# Designing a nanobody against a YlxP-like protein, swap by swap

Target, a bacterial YlxP-like protein (possibly one domain of it): MPVGLIEITMRLFGVKSLKEKRSLVRPILAKLRHDFNCAVIESDAQDSHDVFVLSAVTINTSSIEMGITLDNIFKTVEHESSLPCDVTRREIFS

Starting binder, a nanobody, with both chains numbered sequentially as shown: QVQLQESGGGLVQAGGSLRLSCAASGSTSGINFMGWYRQAPGKQREFVAISTGVSTYYAGSVKGRFTISRDNAKNTVYLQMNSLEPEDTAVYYCNVLQGTTEYWGQGTQVTVSA

A model of the two together, with the target as the first chain:
């Protein structure tokens, strides 16, 4: 039974407060919760308005399907934000 | 504990080219993002280009004219600047993100004369 974890780090520009950061990133978290069978949180850099780090965990019946799901989570984040994103952790546990 | 050294700035005529370099040294393991920002006099620092090692991102004002690249063996990021315009005049800063920690270079001046 595969369990997947992905950590995505995003570079923010022109964000001057944590309130402004939350307005930018909350829709991204909501989109992931809506589109994927996952739990997702801001997992690091909570006190930074220059960096956003999210982590998502999901479960699947196939390691191949898990890999596809993790890749699609990243593509969704990249598309929704239009900001520089990197996968800073990617794990499949089976 | 990352130190950044920019080079390659200078004076160039409009239409010309420059290549900026930024070498990272020290504890460089886990650098995710390497890139360039710029600041013109009296203006806010603005994004120019970033490389994640697999993808590149550009500000709209430089897309098609500037190219970012990395040499991972040297921990060095480059900015090839072509078709330079007077409005590209600024101090160019190297920026590195290692995990969640940012590092900035001291900047290199680029001046584009008409």
């Amino acid at each position: 039974m595969p369990v997947g974890l992905i950590e995505i780090t995003m570079r923010l520009f022109g964000v001057k407060s944590l309130k402004e950061k939350r307005s930018l990133v909350r829709p991204i978290l909501a989109k992931l919760r809506h589109d994927f069978n996952c739990a997702v949180i801001e997992s690091d850099a909570q006190d930074s308005h220059d960096v956003f780090v999210l982590s998502a965990v999901t479960i699947n019946t196939s390691s191949i399907e898990m890999g596809i799901t993790l890749d699609n989570i990243f593509k969704t984040v990249e598309h929704e934000s239009s900001l520089p994103c990197d996968v800073t952790r990617r794990e499949i546990f089976s | 504990q990352v130190q950044l050294q920019e080079s390659g700035g200078g004076l160039v005529q409009a239409g010309g080219s420059l290549r900026l370099s930024c070498a990272a040294s020290g504890s460089t393991s886990g650098i995710n993002f390497m890139g360039w920002y710029r600041q013109a006099p009296g203006k806010q620092r603005e994004f120019v280009a970033i490389s994640t090692g697999v993808s590149t991102y550009y500000a709209g004002s430089v897309k098609g004219r500037f190219t970012i690249s990395r040499d991972n063996a040297k921990n060095t990021v480059y900015l090839q600047m072509n078709s330079l315009e007077p409005e590209d005049t600024a101090v160019y800063y190297c920026n590195v993100l290692q995990g969640t920690t940012e590092y900035w270079g001291q900047g290199t001046q680029v001046t584009v004369s008409a």

Every structure and outcome below is computed; nothing here has been measured at the bench.

## Design 1: F33W/G99A/T100S

The binder bearing F33W/G99A/T100S is predicted to underperform the best design so far, here the starting binder, by a wide margin. Phe33, in CDR1, sits against the target's Thr9, Arg11, Pro84, Cys85 and Asp86. In CDR3, Thr100 rests on the target's Asp44 and Ala45, while Gly99 only grazes Thr9. With the swaps in, the model can't place the binder dependably, so there are no new contacts to read. Trp is bulkier than Phe and may not fit the same spot, but three swaps at once leave the cause open. The starting binder stays in place.

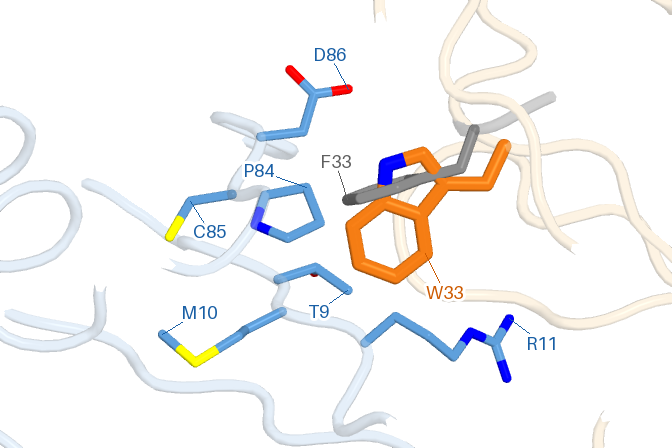
Close-up of F33W, with the old side chain in gray, the new one in orange and the target's Thr9, Met10, Arg11, Pro84, Cys85 and Asp86 in blue. In every panel, a dashed line is a polar contact in that particular model; the discussion ignores those that don't recur across predictions.

## Design 2: F33G/E102D

Following F33G/E102D, the target is predicted to be bound worse than by the best design so far. Gly has no side chain, so the apolar surface Phe33 lays against the target's Thr9, Arg11, Pro84, Cys85 and Asp86 is gone, which is a likely part of the problem. The other swap is conservative: Glu102 in CDR3 forms a salt bridge with the target's Arg11, though it also sits near the like-charged Asp50, and Asp keeps the negative charge. The predicted placement is too uncertain to say what Asp102 does here. Neither swap is kept.

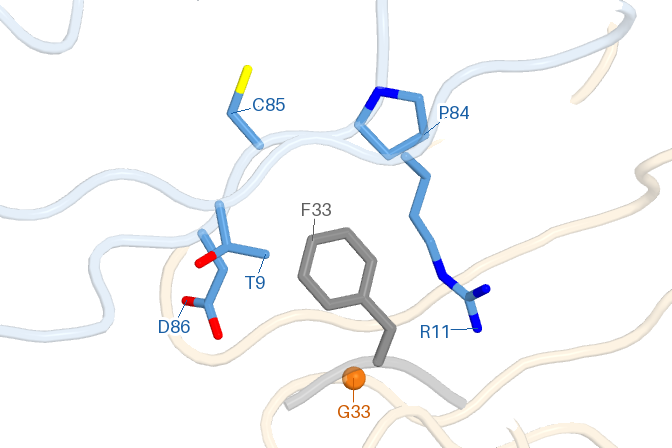
Close-up of F33G with the target's Thr9, Arg11, Pro84, Cys85 and Asp86.

## Design 3: I50L/Y57S

The binder bearing I50L/Y57S is expected to engage the target far less tightly than the best design so far does. Both positions are in CDR2. Ile50 packs against the target's Phe13 and Pro84; Tyr57 hydrogen-bonds to Glu78 and lies on Leu83 and Pro84. Ser is much smaller than Tyr and has no ring to cover those apolar residues, which probably hurts. Leu is close to Ile in size and character, so its share is harder to guess, and the model offers no trustworthy pose to settle it. The starting binder remains the reference.

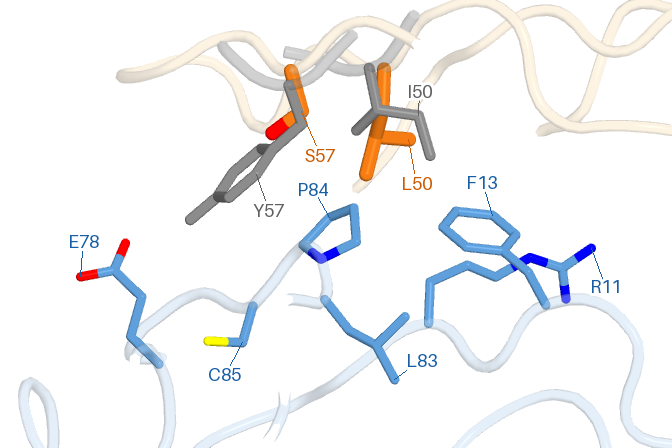
Close-up of I50L/Y57S with the target's Arg11, Phe13, Glu78, Leu83, Pro84 and Cys85.

## Design 4: I50T/G99R/E102D

The binder bearing I50T/G99R/E102D is predicted to outperform the best design so far by a wide margin. The contacts don't really explain why. Thr50 still touches the target's Pro84 but gives up Phe13. Arg99 makes only the same light contact with Thr9 that Gly99 did. Asp102 keeps the salt bridge to Arg11, and the nearby like charge of Asp50 as well. The one visible gain is at an unchanged residue: Tyr57 now also hydrogen-bonds to the backbone of the target's Cys85. The three swaps can't be separated, so none gets the credit alone. All three carry forward.

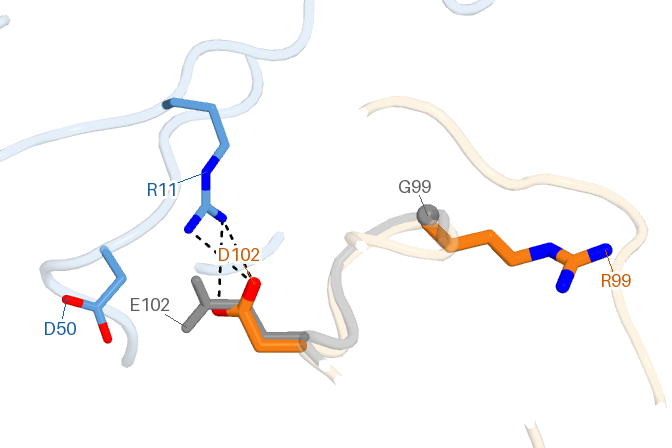
Close-up of G99R/E102D with the target's Arg11 and Asp50.

## Design 5: G53S/V54T

Following G53S/V54T, the target is predicted to be bound about as well as by the best design so far. Neither Gly53 nor Val54, both in CDR2, has a steady contact with the target beforehand. Ser53 picks up a hydrogen bond to the target's Asp86, while Thr54 still touches nothing consistently. A single polar contact at an exposed acidic residue may simply be worth little overall, since water can satisfy the same groups. The swaps are not carried forward.

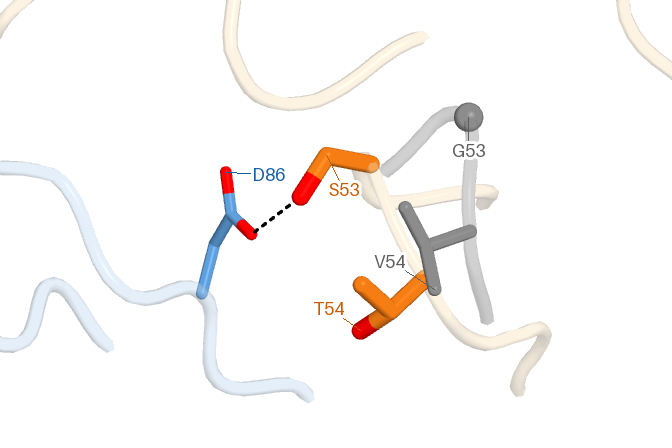
Close-up of G53S/V54T with the target's Asp86.

## Design 6: N32G/Y57F/D102E

The binder bearing N32G/Y57F/D102E is predicted to engage the target less tightly than the best design so far does. Phe57 still lies on the target's Leu83 and Pro84, but without Tyr's hydroxyl it loses the hydrogen bonds to Glu78 and to the backbone of Cys85, a plausible reason for the drop. In CDR1, Asn32 packs on Thr88, whereas Gly32 only grazes Asp86. Glu102 preserves the salt bridge to Arg11. There are gains too, with Thr50 reaching Phe13 and Asn95 hydrogen-bonding to Arg11, but they don't make up the difference. Gly99's replacement, Arg99, stays, as do Thr50 and Asp102.

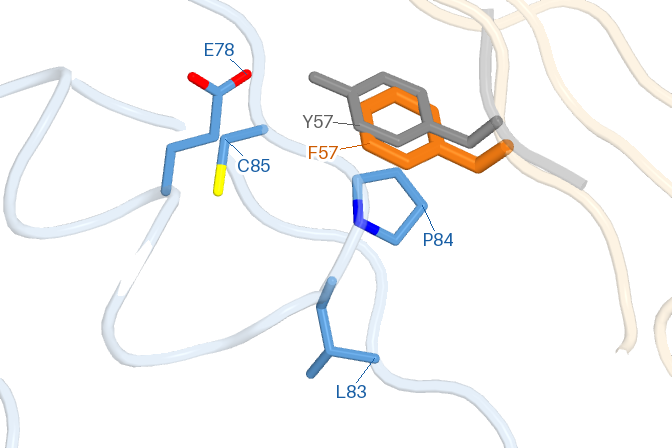
Close-up of Y57F with the target's Glu78, Leu83, Pro84 and Cys85.

## Design 7: F33H/T52N/T100N

The binder bearing F33H/T52N/T100N is predicted to fall far short of the best design so far. Phe33 covers a mostly apolar stretch around the target's Pro84 and Cys85; Thr52 in CDR2 packs on Asp86; Thr100 packs on Asp44 and Ala45. All three replacements are more polar than what they replace, which may suit the apolar parts of this surface poorly. That is only an inference, because the model loses a reliable placement and no new contacts can be read. The best design is unchanged.

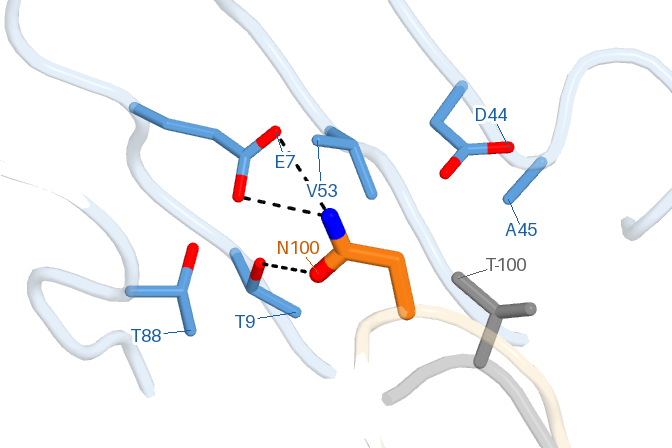
Close-up of T100N with the target's Glu7, Thr9, Asp44, Ala45, Val53 and Thr88.

## Design 8: T52S/L97F/R99Y

Following T52S/L97F/R99Y, the target is predicted to be bound far worse than by the best design so far. Many contacts look healthy. Ser52 stays on the target's Asp86 and adds a hydrogen bond to the backbone of Cys85, Phe97 covers Arg11 and Val51 just as Leu97 did, and Asn32 and Ser55 gain hydrogen bonds to Asp86 and Glu78. On the other side, Tyr99 loses the light touch on Thr9, Phe33 leaves Thr9, Tyr37 drops its hydrogen bond to Arg11, and Thr100 leaves Ala45. The larger ring at 97 may push its neighbors out of place, but the contacts alone don't account for so large a drop. None of these swaps is kept.

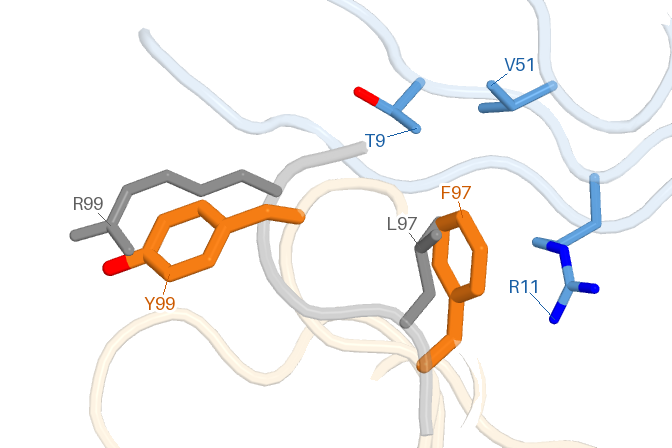
Close-up of L97F/R99Y with the target's Thr9, Arg11 and Val51.

## Design 9: Y57M/R99Q/T100Y

The binder bearing Y57M/R99Q/T100Y is predicted to do far worse than the best design so far. Met57 still packs on the target's Leu83 and Pro84, but it can't replace Tyr57's hydrogen bonds to Glu78 and the Cys85 backbone, which likely costs something. Gln99 loses the faint contact with Thr9 and, unlike Arg, carries no positive charge. Tyr100 gains a hydrogen bond to Glu7 and reaches Val53 while holding on to Asp44, though it leaves Ala45. Those gains evidently don't rescue the trio in the prediction, and the earlier residues stay.

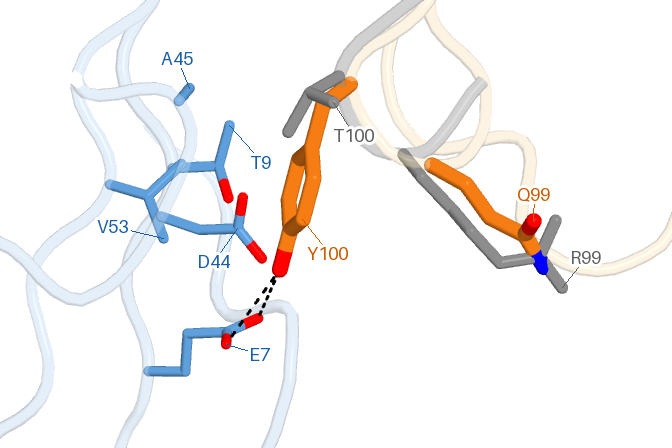
Close-up of R99Q/T100Y with the target's Glu7, Thr9, Asp44, Ala45 and Val53.

## Design 10: F33Y/T50Y/N95Y

The binder bearing F33Y/T50Y/N95Y is expected to engage the target far less tightly than the best design so far does. Before the swaps, Phe33 makes its broad contact around Pro84 and Cys85, Thr50 packs on the target's Pro84, and Asn95 in CDR3 lightly touches Arg11. Two of these positions go from small or medium side chains to a large ring, so crowding is the likeliest complaint. The resulting pose is too unsure to confirm it, or to say which Tyr matters most. All three are dropped.

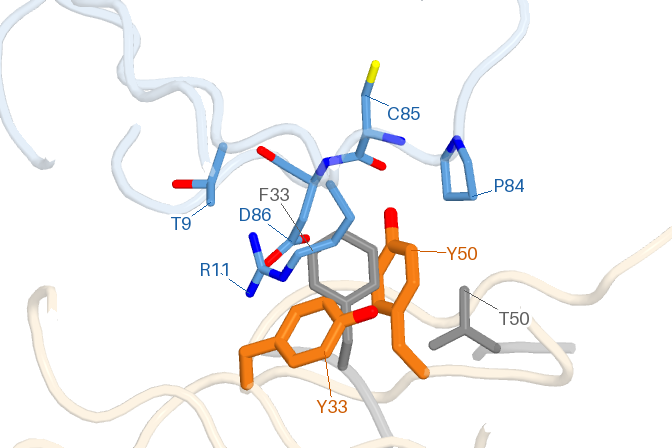
Close-up of F33Y/T50Y with the target's Thr9, Arg11, Pro84, Cys85 and Asp86.

## Design 11: Y57D/L97F/D102M

The binder bearing Y57D/L97F/D102M is predicted to underperform the best design so far by a wide margin. Charge is the probable theme: Asp57 would put a negative group where Tyr57 meets the target's Glu78, and Met102 can't form the salt bridge that Asp102 makes with Arg11. Phe97 replaces a Leu that packs on Arg11 and Val51. The model gives no dependable placement for the new side chains, so their individual effects remain unknown. Tyr57, Leu97 and Asp102 are retained.

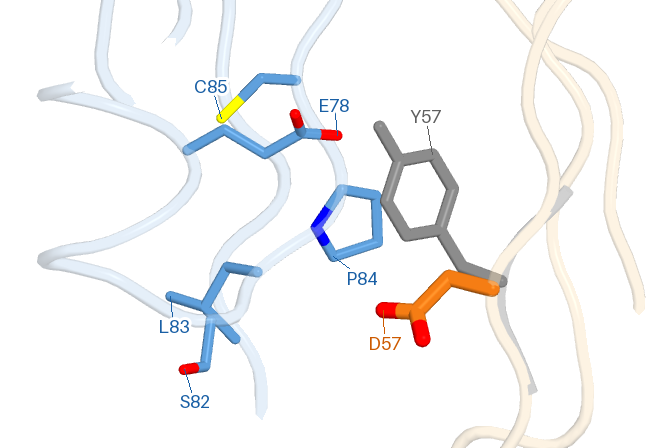
Close-up of Y57D, laid onto the earlier design's pose, with the target's Glu78, Ser82, Leu83, Pro84 and Cys85.

## Design 12: T52N/Y57L/T100Y

Following T52N/Y57L/T100Y, the target is predicted to be bound far worse than by the best design so far. Leu57 sits on the target's Phe13 and Pro84 but, being purely apolar, forfeits both of Tyr57's hydrogen bonds, which probably weakens this edge. Asn52 trades its packing on Asp86 for a hydrogen bond to the Cys85 backbone. Tyr100 again bonds to Glu7 and reaches Val53. Elsewhere, Asn32 gains a hydrogen bond to Asp86 and Phe33 exchanges Thr9 for Met10, while Thr50 leaves Pro84. The swaps are set aside.

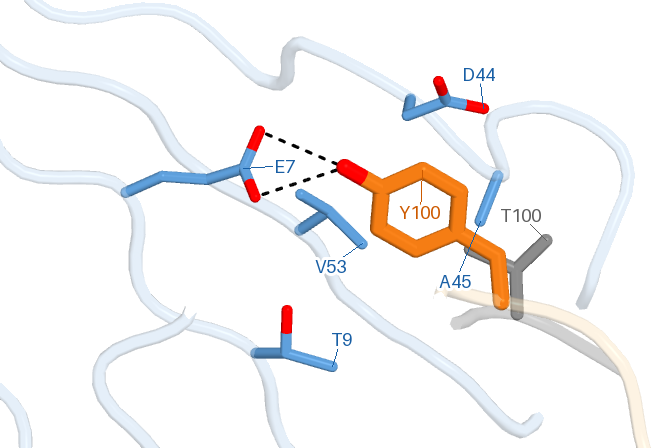
Close-up of T100Y with the target's Glu7, Thr9, Asp44, Ala45 and Val53.

## Design 13: N32D/F33Y/L97I

The binder bearing N32D/F33Y/L97I is predicted to perform far worse than the best design so far. Asn32 packs on the target's Thr88, with the acidic Asp86 close by, so a negative Asp32 may be poorly placed. Tyr33 adds a polar hydroxyl to Phe33's ring, and Ile97 changes the shape of the side chain that covers Arg11 and Val51. No trustworthy pose emerges, so the blame can't be divided. The best design stands as it was.

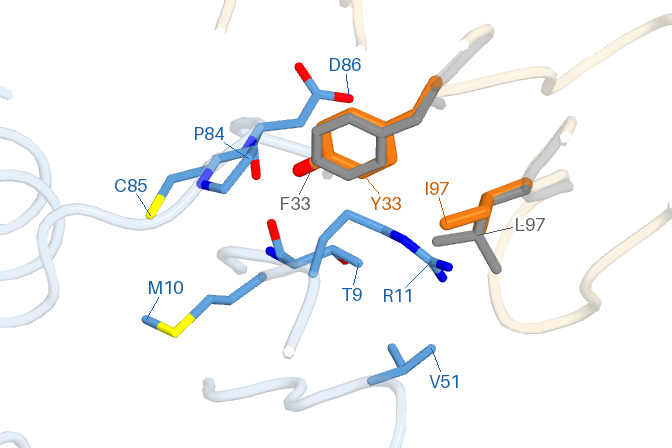
Close-up of F33Y/L97I, laid onto the earlier design's pose, with the target's Thr9, Met10, Arg11, Val51, Pro84, Cys85 and Asp86.

## Design 14: F33I/T50I/T52D

The binder bearing F33I/T50I/T52D is expected to engage the target far less tightly than the best design so far does. The whole binder shifts on the target. Ile33 keeps Pro84, Cys85 and Asp86 but loses Thr9 and Arg11, and Ile50 packs on both Phe13 and Pro84. Asp52 ends up on Pro84 rather than Asp86, and repulsion between the two acids could well be behind the shift. Tyr37 in the framework leaves Phe13, and Tyr57 loses both hydrogen bonds. Phe33, Thr50 and Thr52 stay for now.

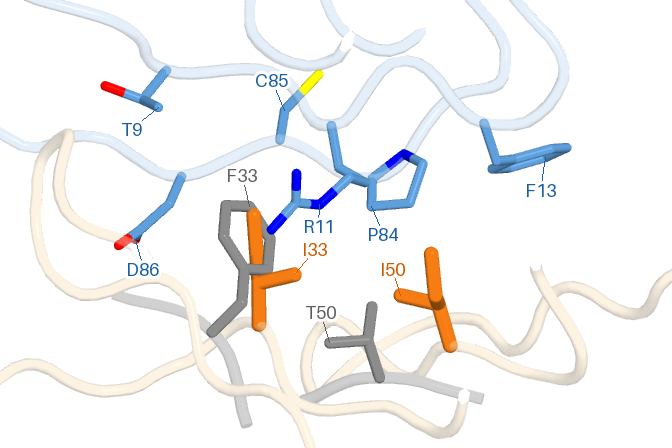
Close-up of F33I/T50I with the target's Thr9, Arg11, Phe13, Pro84, Cys85 and Asp86.

## Design 15: N32T/F33L/T100S

The binder bearing N32T/F33L/T100S is predicted to trail the best design so far by a wide margin. Leu33 is smaller than Phe and holds only the target's Arg11 and Pro84, losing Thr9, Cys85 and Asp86. Ser100 merely skims the surface where Thr100 packs on Asp44 and Ala45. This loss of apolar coverage is a reasonable suspect. Thr32 keeps Thr88, and Asn95 gains a hydrogen bond to Arg11, but Tyr37 loses its own bond to Arg11 and Tyr57 loses the one to the Cys85 backbone. No swap is kept.

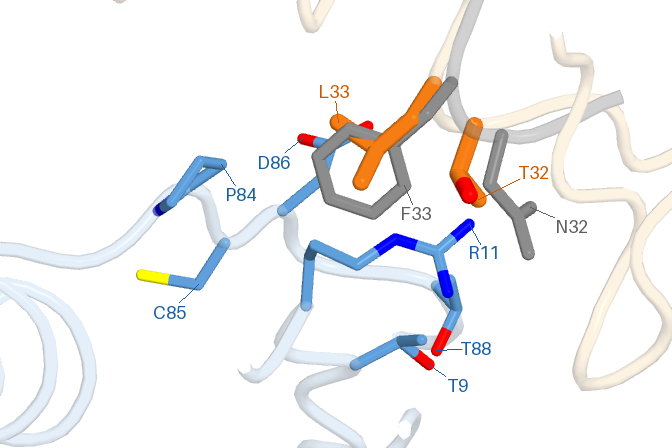
Close-up of N32T/F33L with the target's Thr9, Arg11, Pro84, Cys85, Asp86 and Thr88.

## Design 16: T52S/T56P/T100V

Following T52S/T56P/T100V, the target is predicted to be bound about as well as by the best design so far. Ser52 keeps its packing on the target's Asp86, and position 56 has no steady contact with either Thr or Pro. Val100 stays on Ala45 but leaves Asp44. Val and Thr are nearly the same size, which may be why the exchange is tolerated. With nothing gained, the Thr residues remain.

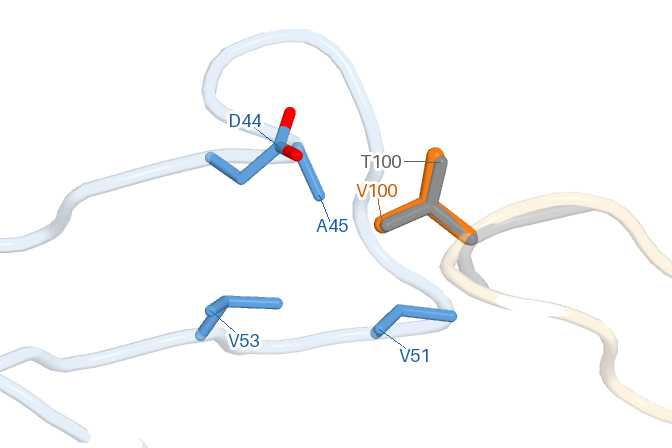
Close-up of T100V with the target's Asp44, Ala45, Val51 and Val53.

## Design 17: Y57W/D102R

The binder bearing Y57W/D102R is predicted to be far weaker than the best design so far. Asp102 forms a salt bridge with the target's Arg11; Arg102 would set positive against positive, so repulsion is a likely cause. Trp57 keeps an aromatic group near Leu83 and Pro84 but is bulkier than Tyr and lacks its hydroxyl. The model can't place this variant with any assurance, so the two effects can't be told apart. Tyr57 and Asp102 stay.

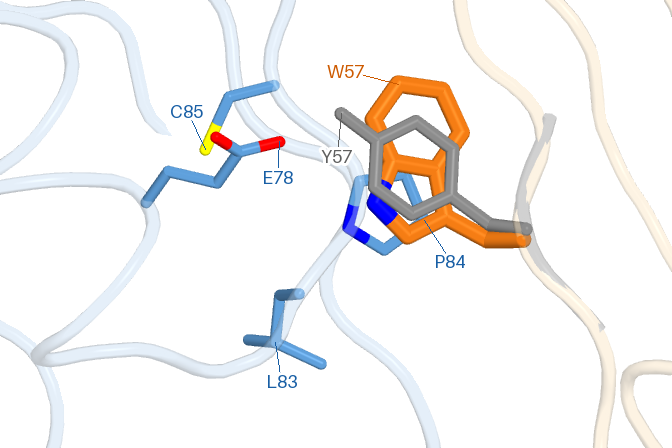
Close-up of Y57W, laid onto the earlier design's pose, with the target's Glu78, Leu83, Pro84 and Cys85.

## Design 18: T50I/V54T

The binder bearing T50I/V54T is predicted to outperform the best design so far. Ile50 packs on the target's Arg11, Phe13 and Pro84, where Thr50 reached only Pro84; its larger apolar side chain probably suits Phe13 and Pro84 better. Thr54 now packs on and hydrogen-bonds to Asp86. Around them, Phe33 reaches Met10, Thr52 hydrogen-bonds to Asp86 and Asn95 to Arg11, while Tyr57 gives up its bond to the Cys85 backbone. The pair can't be split, but V54T appeared earlier beside G53S and Thr50 without a clear gain. Both swaps carry forward, joining Arg99 and Asp102.

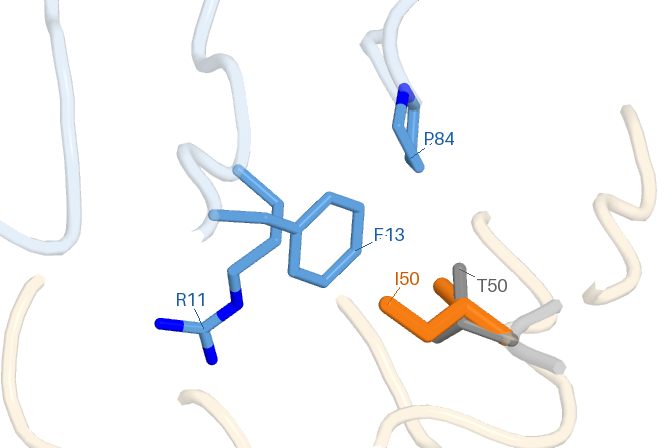
Close-up of T50I with the target's Arg11, Phe13 and Pro84.

## Design 19: F33I/G53S/S55K

The binder bearing F33I/G53S/S55K is predicted to engage the target more tightly than the best design so far does. Ile33 actually gives up contacts, keeping only the target's Cys85. The gains are in CDR2: Ser53 hydrogen-bonds to Asp86 through both backbone and side chain, and Lys55 packs on Glu78, where opposite charges plausibly help. Asn32 now packs on Asp86, Thr52 on Cys85 and Thr54 on Phe74, though Ile50 leaves Arg11 and Thr52 leaves Asp86. Which swap matters most is unresolved. All three are kept.

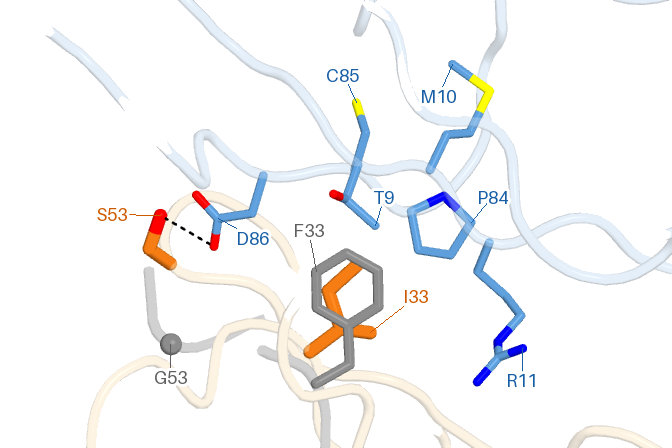
Close-up of F33I/G53S with the target's Thr9, Met10, Arg11, Pro84, Cys85 and Asp86.

## The overall best

Design 19 ends as the overall best, predicted to bind far better than the starting binder. It carries F33I, G53S, V54T, S55K, G99R and E102D, with Ile back at position 50: QVQLQESGGGLVQAGGSLRLSCAASGSTSGINIMGWYRQAPGKQREFVAISTSTKTYYAGSVKGRFTISRDNAKNTVYLQMNSLEPEDTAVYYCNVLQRTTDYWGQGTQVTVSA

In its modelled complex, Arg99 forms salt bridges with the target's Glu7 and Asp44, contacts that were absent when it first came in.

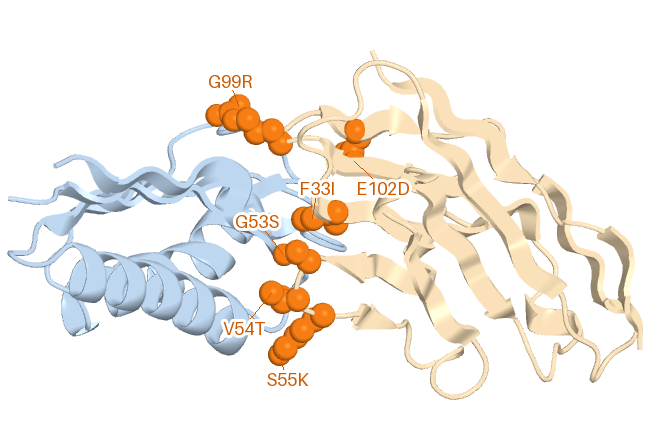
The whole final complex, with the target in pale blue, the binder in pale orange and the side chains that differ from the start as orange spheres.

## What this target wants from a binder

The predictions favor an apolar CDR2 center with polar and charged groups around it. At 50, Ile suits the target's Phe13 and Pro84; Thr was workable, while Leu and Tyr appeared only in losing combinations. At 57, keep Tyr, which pairs a ring for Leu83 and Pro84 with a hydroxyl for hydrogen bonds. Ser, Phe, Met, Asp, Leu and Trp all came with losses, though never alone.

Around the target's acidic Asp86 and Glu78, small hydroxyl residues at 52, 53 and 54 and a Lys at 55 look favorable. Avoid acids here: Asp at 52 or 57 came with large losses.

In CDR3, the predictions favor Arg at 99, facing Glu7 and Asp44, and an acid at 102 for Arg11. Met or Arg at 102 looks like a poor choice. Leu at 97 and Thr at 100 are the safe options, with Val tolerated at 100.

Position 33 is the least settled. Phe and Ile both appear in strong designs, but Ile also appears in a poor one beside Asp52. Trp, Tyr, His, Leu and Gly all arrived with losses. Asn at 32 is also best left alone. Most swaps were tested in groups, so treat these as leanings to check one at a time.